The target was a peptidase S8/S53 domain-containing protein from Pseudomonadota. Its binding site was a patch of helices and loops, with hydrophobic side chains set among polar and charged ones.

Target sequence: MSVTVGIVDGGFGRVPATALQAGASFVTDGEGHVRREPATGRTLPHGEAVAALVLAAEPSAGLIDARVASPDHQPTPRAVATAIDWCVGEGARVINLSLGLLEDRAVLRDACDRAIARGVVLVAAAPARGTPVFPAAYPGVLSVSGDARCAMGQWSLLNRETAGRALYGCCPAGPDDARGGASMATARFTGIVARLLARFPCAGRNGLAEYLAACANWRGREYKGIAEIVS

The binder was a nanobody, starting from this sequence: QVQLVESGGGLVRTGGSLRLSCAASGSISSLLVMKWYRQAPGLQREWIATIALFSAANYASSVEGRFTGSRENEETVYLYLNNLEPEDTAVYYCEVAQVDRKRRYWGQGTQVTVSS

Structure prediction before any mutation:
């Protein structure tokens, strides 16, 4: 059994072709409209790493390549929202959002609400500290930060409610154990969720959340020495 | 409804080992959280391990390094008890929670007795 995972990022092309189910780019034009275009051109190293980590955690996943960033463009709330809607329409069960926008925009919130209403699990990166980022801060989104206590395949329960803080933690290392942070932790957590949903395709969001809380390997915030934290 | 059968208990000398098993029935389609507890005579029931399907087991500090849990499949878990000490004498219980239905089930327990 397999599960379809949408990856809203800078694109990927290094995963096996058999894993790719669909691809598109979402580009904001000079008038602020978002256009869907073929997924062509150079990918970003960030998107390649995210896709690799999702597949490493769940090798049977089918991937949707939803590009919202490129060497020439930064993601916009409207482009991310459009990409989310498109991933849902292409059959994504889980969407990885290894990104964080600083502004709370209704267009992005509404897209997340639509996806959640369709039973799609949204997994989004949140910084370990600092101000809220979006879509991680929206209700119903599974927010993830890096947690160095987590080995591969482990996760932590950091908080029981969003309140501008990550709910979960996961291993922050990039591919090949390079440094990676919240984006890489998010990708690994997406893979864990995909693995659970491949086994239990009828699992509802509340049952999934309770399972993730009950089986977390770590609980509460990771603390480092005060000198390491004050930076 | 979920039914649980624990087995594998017995009498063993200090330093010995046992393998406990817990088999659940009637629970094929639910997300299950499976845990081991123990209860020594006159004491409260004590959590000792949580066995996840796709993650490393979690252990109480009193048994970490000596006990190892594994999950054969969705319905069966093992607990390997190594380097047993008289303080490990207890009835060992399996608990299963169907988290999507908020139901918890306990087995009848299996006795472990560690002699010096």
């Amino acid at each position: 059994m397999s599960v379809t995972v949408g990856i809203v990022d800078g694109g990927f092309g290094r995963v096996p072709a058999t894993a790719l189910q669909a691809g598109a780019s979402f580009v904001t034009d000079g008038e602020g409209h978002v256009r869907r275009e073929p997924a062509t051109g150079r990918t970003l190293p960030h998107g390649e790493a995210v896709a690799a980590l999702v597949l490493a955690a769940e090798p049977s996943a089918g991937l949707i390549d939803a590009r919202v960033a490129s060497p020439d463009h930064q993601p916009t709330p409207r482009a991310v929202a459009t990409a989310i809607d498109w991933c849902v329409g292409e059959g994504a069960r889980v969407i990885n959002l290894s990104l964080g926008l600083l502004e709370d925009r209704a267009v992005l919130r509404d897209a997340c609400d639509r996806a959640i209403a369709r039973g799609v699990v949204l997994v989004a990166a949140a910084p370990a500290r600092g101000t809220p980022v979006f879509p991680a801060a929206y209700p119903g989104v599974l927010s993830v930060s890096g947690d160095a206590r987590c080995a591969m395949g482990q996760w932590s329960l950091l908080n029981r409610e969003t309140a501008g803080r990550a709910l979960y933690g996961c291993c922050p290392a990039g591919p090949d154990d390079a440094r990676g942070g919240a984006s890489m932790a998010t990708a690994r957590f997406t893979g864990i969720v995909a693995r659970l949903l491949a086994r239990f395709p009828c699992a509802g969001r509340n049952g999934l959340a309770e399972y993730l809380a009950a089986c977390a390997n770590w609980r509460g915030r990771e603390y480092k020495g005060i000198a390491e934290i004050v930076s | 409804q979920v039914q649980l059968v624990e087995s594998g208990g017995g009498l063993v000398r200090t330093g010995g080992s046992l393998r406990l098993s817990c088999a659940a029935s009637g629970s094929i389609s639910s997300l299950l959280v499976m845990k081991w507890y123990r209860q020594a005579p006159g004491l409260q029931r004590e959590w000792i391990a949580t066995i996840a399907l796709f993650s490393a087991a979690n252990y109480a500090s009193s048994v970490e390094g000596r006990f190892t849990g594994s999950r054969e499949n969705e319905e069966t878990v093992y607990l390997y008890l190594n380097n047993l000490e008289p303080e490990d004498t207890a009835v060992y219980y399996c608990e299963v929670a169907q988290v999507d239905r908020k139901r918890r089930y306990w087995g009848q327990g299996t006795q472990v007795t560690v002699s010096s």

Numbering runs sequentially along each chain, not by an antibody scheme. All structures and effects here were computed, not measured.

At the start, the nanobody's CDR1 loop laid L31 against the target's F200, L208 and Y211. CDR2 put F54 against the target's R195, L196 and R199, while V99 in CDR3 touched the target's E210. Each mutant was compared with the best design so far, called the reference.

With the L31I substitution, binding was expected to decrease. Leucine had nestled against the target's F200, L208 and Y211, but the isoleucine mutant could not be placed reliably, so its contacts were unknown. Branching closer to the backbone may have spoiled the fit.

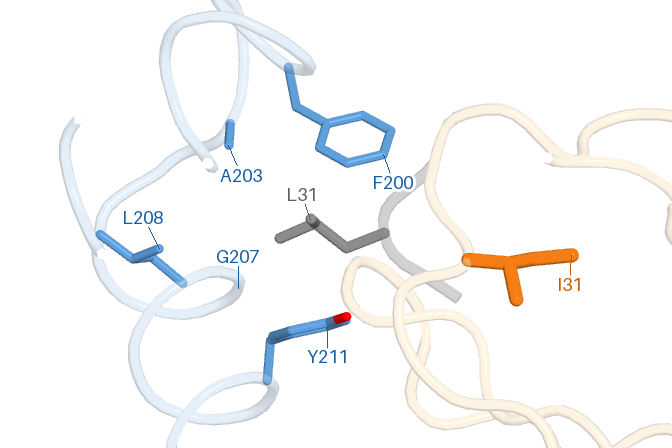
L31I laid onto the earlier pose, with the old side chain gray, the new one orange, and target residues F200, A203, G207, L208 and Y211 blue. Only one of the repeated predictions is pictured each time, with dashes for its possible hydrogen bonds; the text goes by what most predictions agree on, which may be fewer bonds.

The L32Y mutant was predicted to be a far stronger binder, and it became the reference. Leucine had only grazed the target's Y211, whereas tyrosine rested on the target's F200, plausibly a favorable pairing of aromatic rings. Elsewhere, binder L53 gained contact with Y211, and binder D100 reached the target's A203 and hydrogen-bonded to the backbone of G204. Binder E74 lost touch with F200.

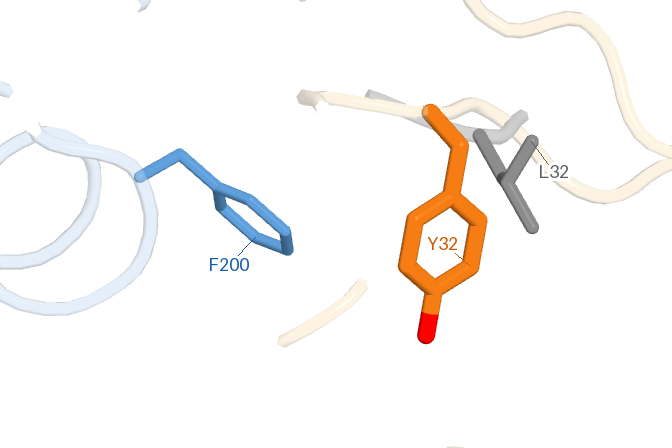
L32Y beside target residue F200.

When S30P was applied, predicted binding went down sharply. This CDR1 serine had merely brushed the target's F200, and the mutant gave no trustworthy pose. Proline restricts the backbone and removes its amide hydrogen, which may have distorted the loop carrying L31 and Y32.

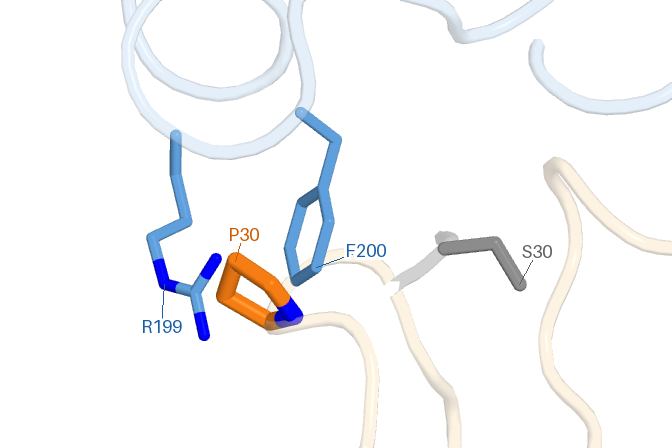
S30P laid onto the earlier pose, near target residues R199 and F200.

With F54L in CDR2, binding was expected to fall far below the reference. Leucine kept phenylalanine's contacts with the target's R195 and L196 and added I192. However, binder L31 and D100 lost the target's A203, and binder V33 lost A214. The broad ring may have helped seat the rest of the interface.

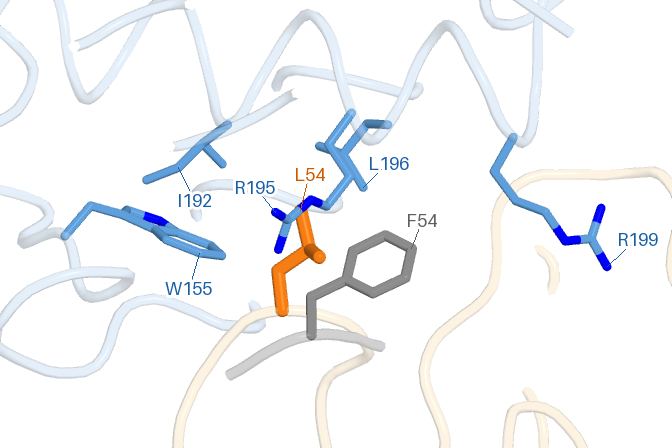
F54L among target residues W155, I192, R195, L196 and R199.

The I28Y mutant was modelled as a far weaker binder. Isoleucine had sat in CDR1, just within reach of the target's R199 and F200. Tyrosine hydrogen-bonded to R199 through its backbone, but binder D100 lost its hold on the target's A203 and G204. The bulky ring may have disturbed how the loops sat.

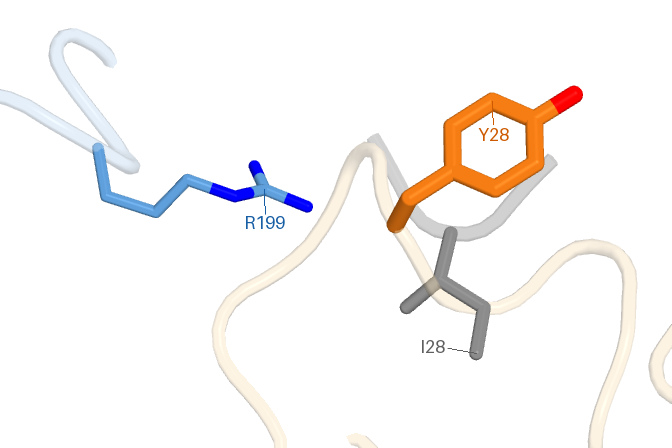
I28Y beside target residue R199.

Applying A56D raised predicted binding, and this mutant became the reference, carrying L32Y with it. Alanine's backbone had hydrogen-bonded to the target's N217. Aspartate kept that bond and added one to the target's Q154. A carboxylate can accept hydrogen bonds where a methyl group cannot, which probably suited this polar spot opposite CDR2.

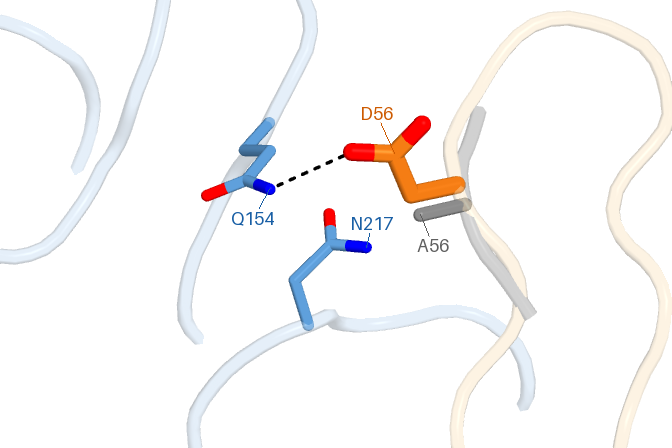
A56D with target residues Q154 and N217.

When F54L was tried on this new reference, binding was again expected to decrease greatly. Here phenylalanine touched the target's R195, L196 and R199, and leucine reached only the first two. Binder L53 and E74 stopped packing against the target's Y211 and R199, respectively. A new hydrogen bond from binder N58 to the target's N217 evidently did not compensate.

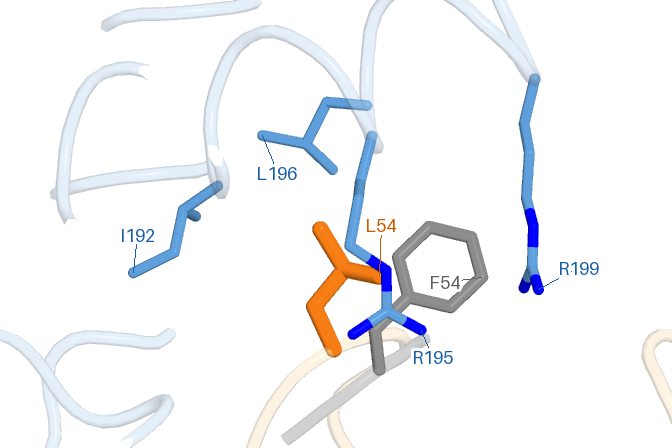
F54L among target residues I192, R195, L196 and R199.

The D100L mutant came out far weaker in the prediction. This CDR3 aspartate had touched the target's A203 and hydrogen-bonded to the backbone of G204 and G207. Leucine, whose side chain cannot form such bonds, lay against N206 and G207 instead. The whole pose shifted, bringing binder W47 onto the target's I226 and taking binder V33 off A214. The aspartate had probably served as an anchor.

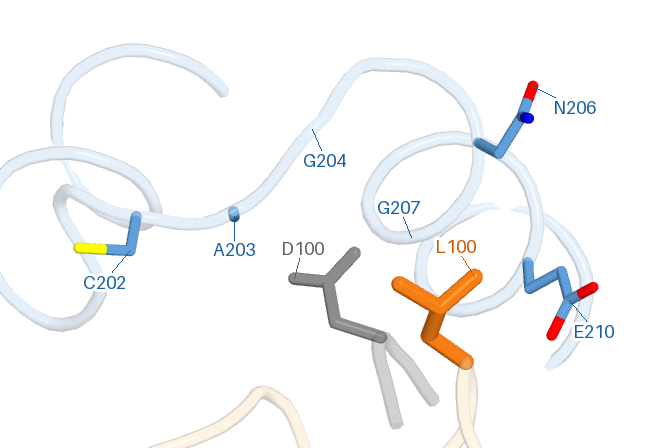
D100L with target residues C202, A203, G204, N206, G207 and E210.

When A52P was applied, predicted binding stayed about flat, so the reference kept alanine. Both residues rested against the target's C215, suggesting that this CDR2 position could accommodate either compact, nonpolar side chain.

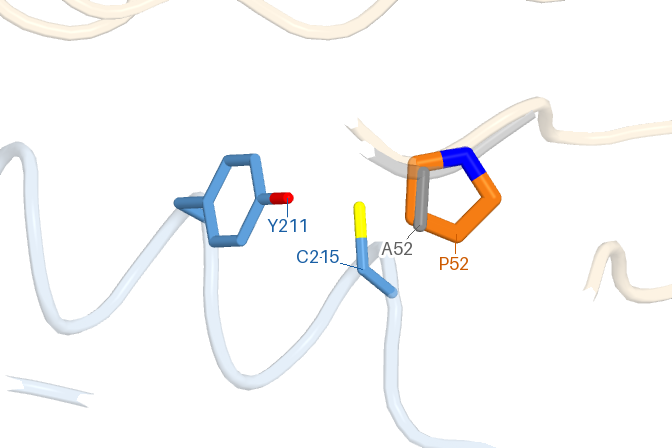
A52P near target residues Y211 and C215.

With I28L, binding was expected to stay roughly level, and the substitution was not kept. Isoleucine's faint contacts with the target's R199 and F200 gave way to a hydrogen bond from leucine's backbone to R199. Tyrosine had made the same bond and fared much worse, so side-chain size seemed to matter more than that bond.

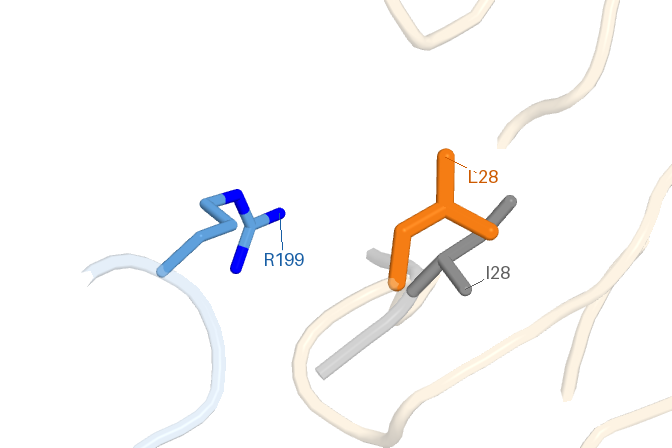
I28L beside target residue R199.

The S29Y mutant was predicted to be a weaker binder than the reference. Serine and tyrosine both only skimmed the target's F200 from CDR1, so the contacts did not explain the loss.

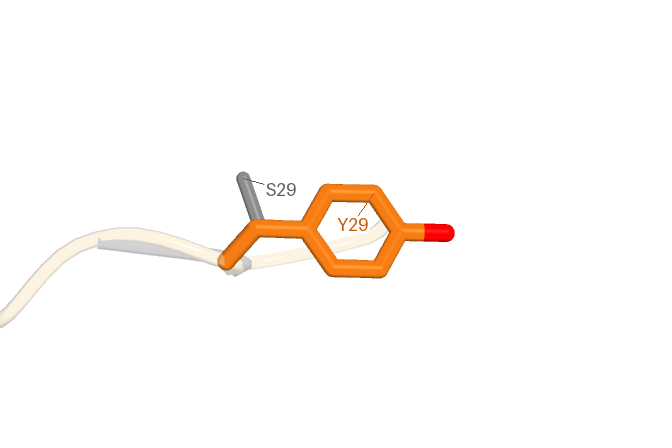
S29Y, with no target residue close enough to be drawn.

Applying F54V sent predicted binding steeply down. Valine held on to the target's R195 and L196 and picked up W155, but lost R199. Binder L53 gained contact with L196, while binder D100 let go of the target's A203 and G204. As with leucine, a smaller aliphatic group seemed unable to stand in for the ring.

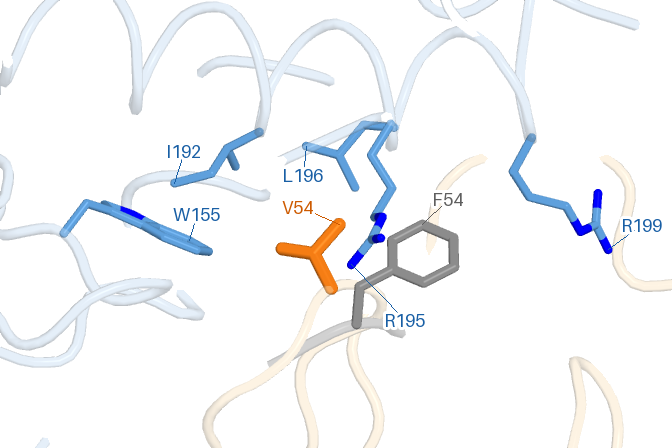
F54V among target residues W155, I192, R195, L196 and R199.

Once L31M was introduced, binding was expected to drop far below the reference. Leucine by now contacted the target's F200, A203, L208 and Y211. Methionine kept all but A203, and binder L53 no longer packed against Y211. The longer, more flexible chain may have filled this hydrophobic patch less snugly.

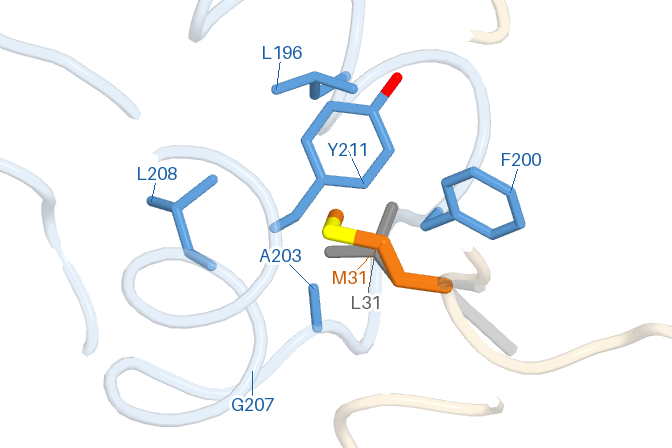
L31M among target residues L196, F200, A203, G207, L208 and Y211.

The L31I mutant, rebuilt from the current reference, was predicted to be far weaker. Isoleucine kept the target's F200, L208 and Y211 but traded A203 for G207. Binder L53 lost its packing against Y211, and binder D100 its contact with A203. Since leucine and isoleucine are isomers, shape was the likely cause.

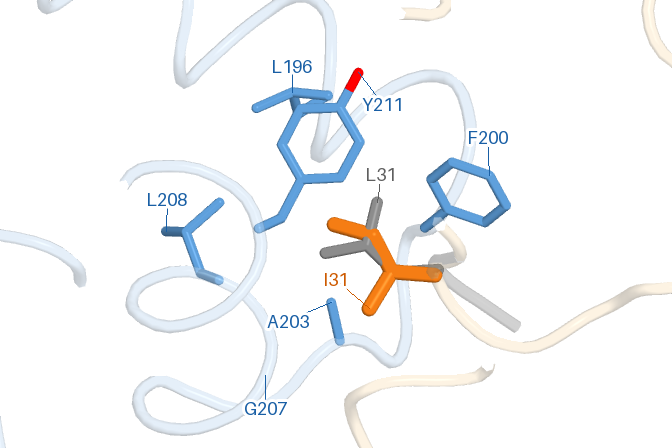
L31I among target residues L196, F200, A203, G207, L208 and Y211.

When L53Y was applied in CDR2, computed binding went down by a wide margin. Tyrosine preserved leucine's packing against the target's F200 and Y211, along with its backbone hydrogen bond to Y211. It even added packing and a hydrogen bond with the target's R199, so the contacts left the drop unexplained.

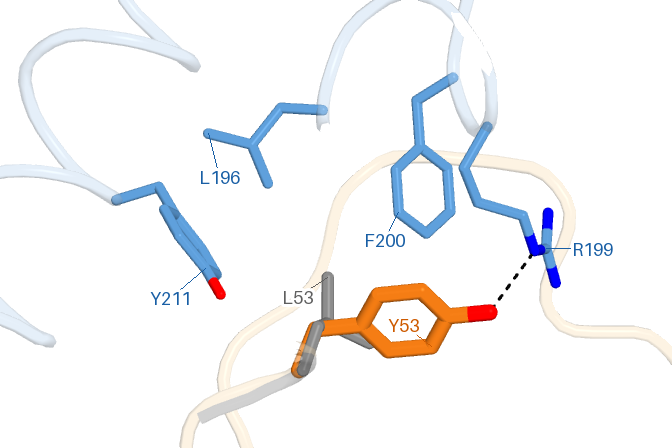
L53Y with target residues L196, R199, F200 and Y211.

The best design carried L32Y and A56D. It had a confidently modelled interface and was predicted to bind far better than the starting nanobody.

Final sequence: QVQLVESGGGLVRTGGSLRLSCAASGSISSLYVMKWYRQAPGLQREWIATIALFSDANYASSVEGRFTGSRENEETVYLYLNNLEPEDTAVYYCEVAQVDRKRRYWGQGTQVTVSS

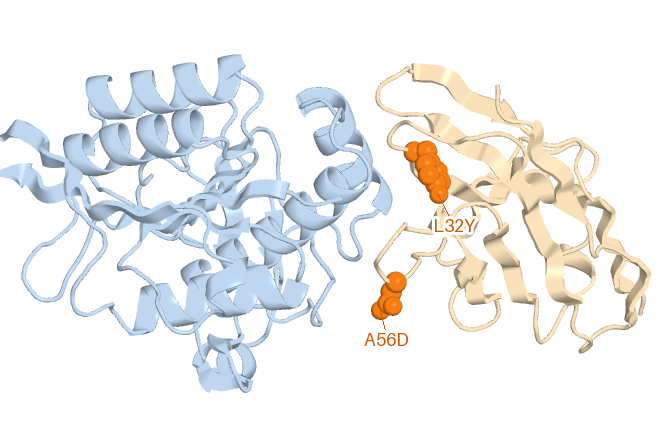
The final complex, with the target pale blue, the binder pale orange and the side chains that differ from the start as orange spheres.

For this target, the predictions favored a closely fitted hydrophobic center with polar anchors around it. On the binder, that meant leucines at 31 and 53 against the target's F200 and Y211, tyrosine at 32 against F200, and phenylalanine at 54 across the target's R195, L196 and R199. The favored anchors were aspartates, one at binder position 56 for the target's Q154 and one at 100 for the target's backbone at G204 and G207.

The binder tolerated leucine at 28 and proline at 52, with no predicted gain. The predictions argued against reshaping L31, shrinking F54, swapping D100 for a hydrophobic residue, putting proline at 30, or placing tyrosine at 28, 29 or 53. A new local contact was not enough to make a substitution favorable, especially when contacts elsewhere slipped.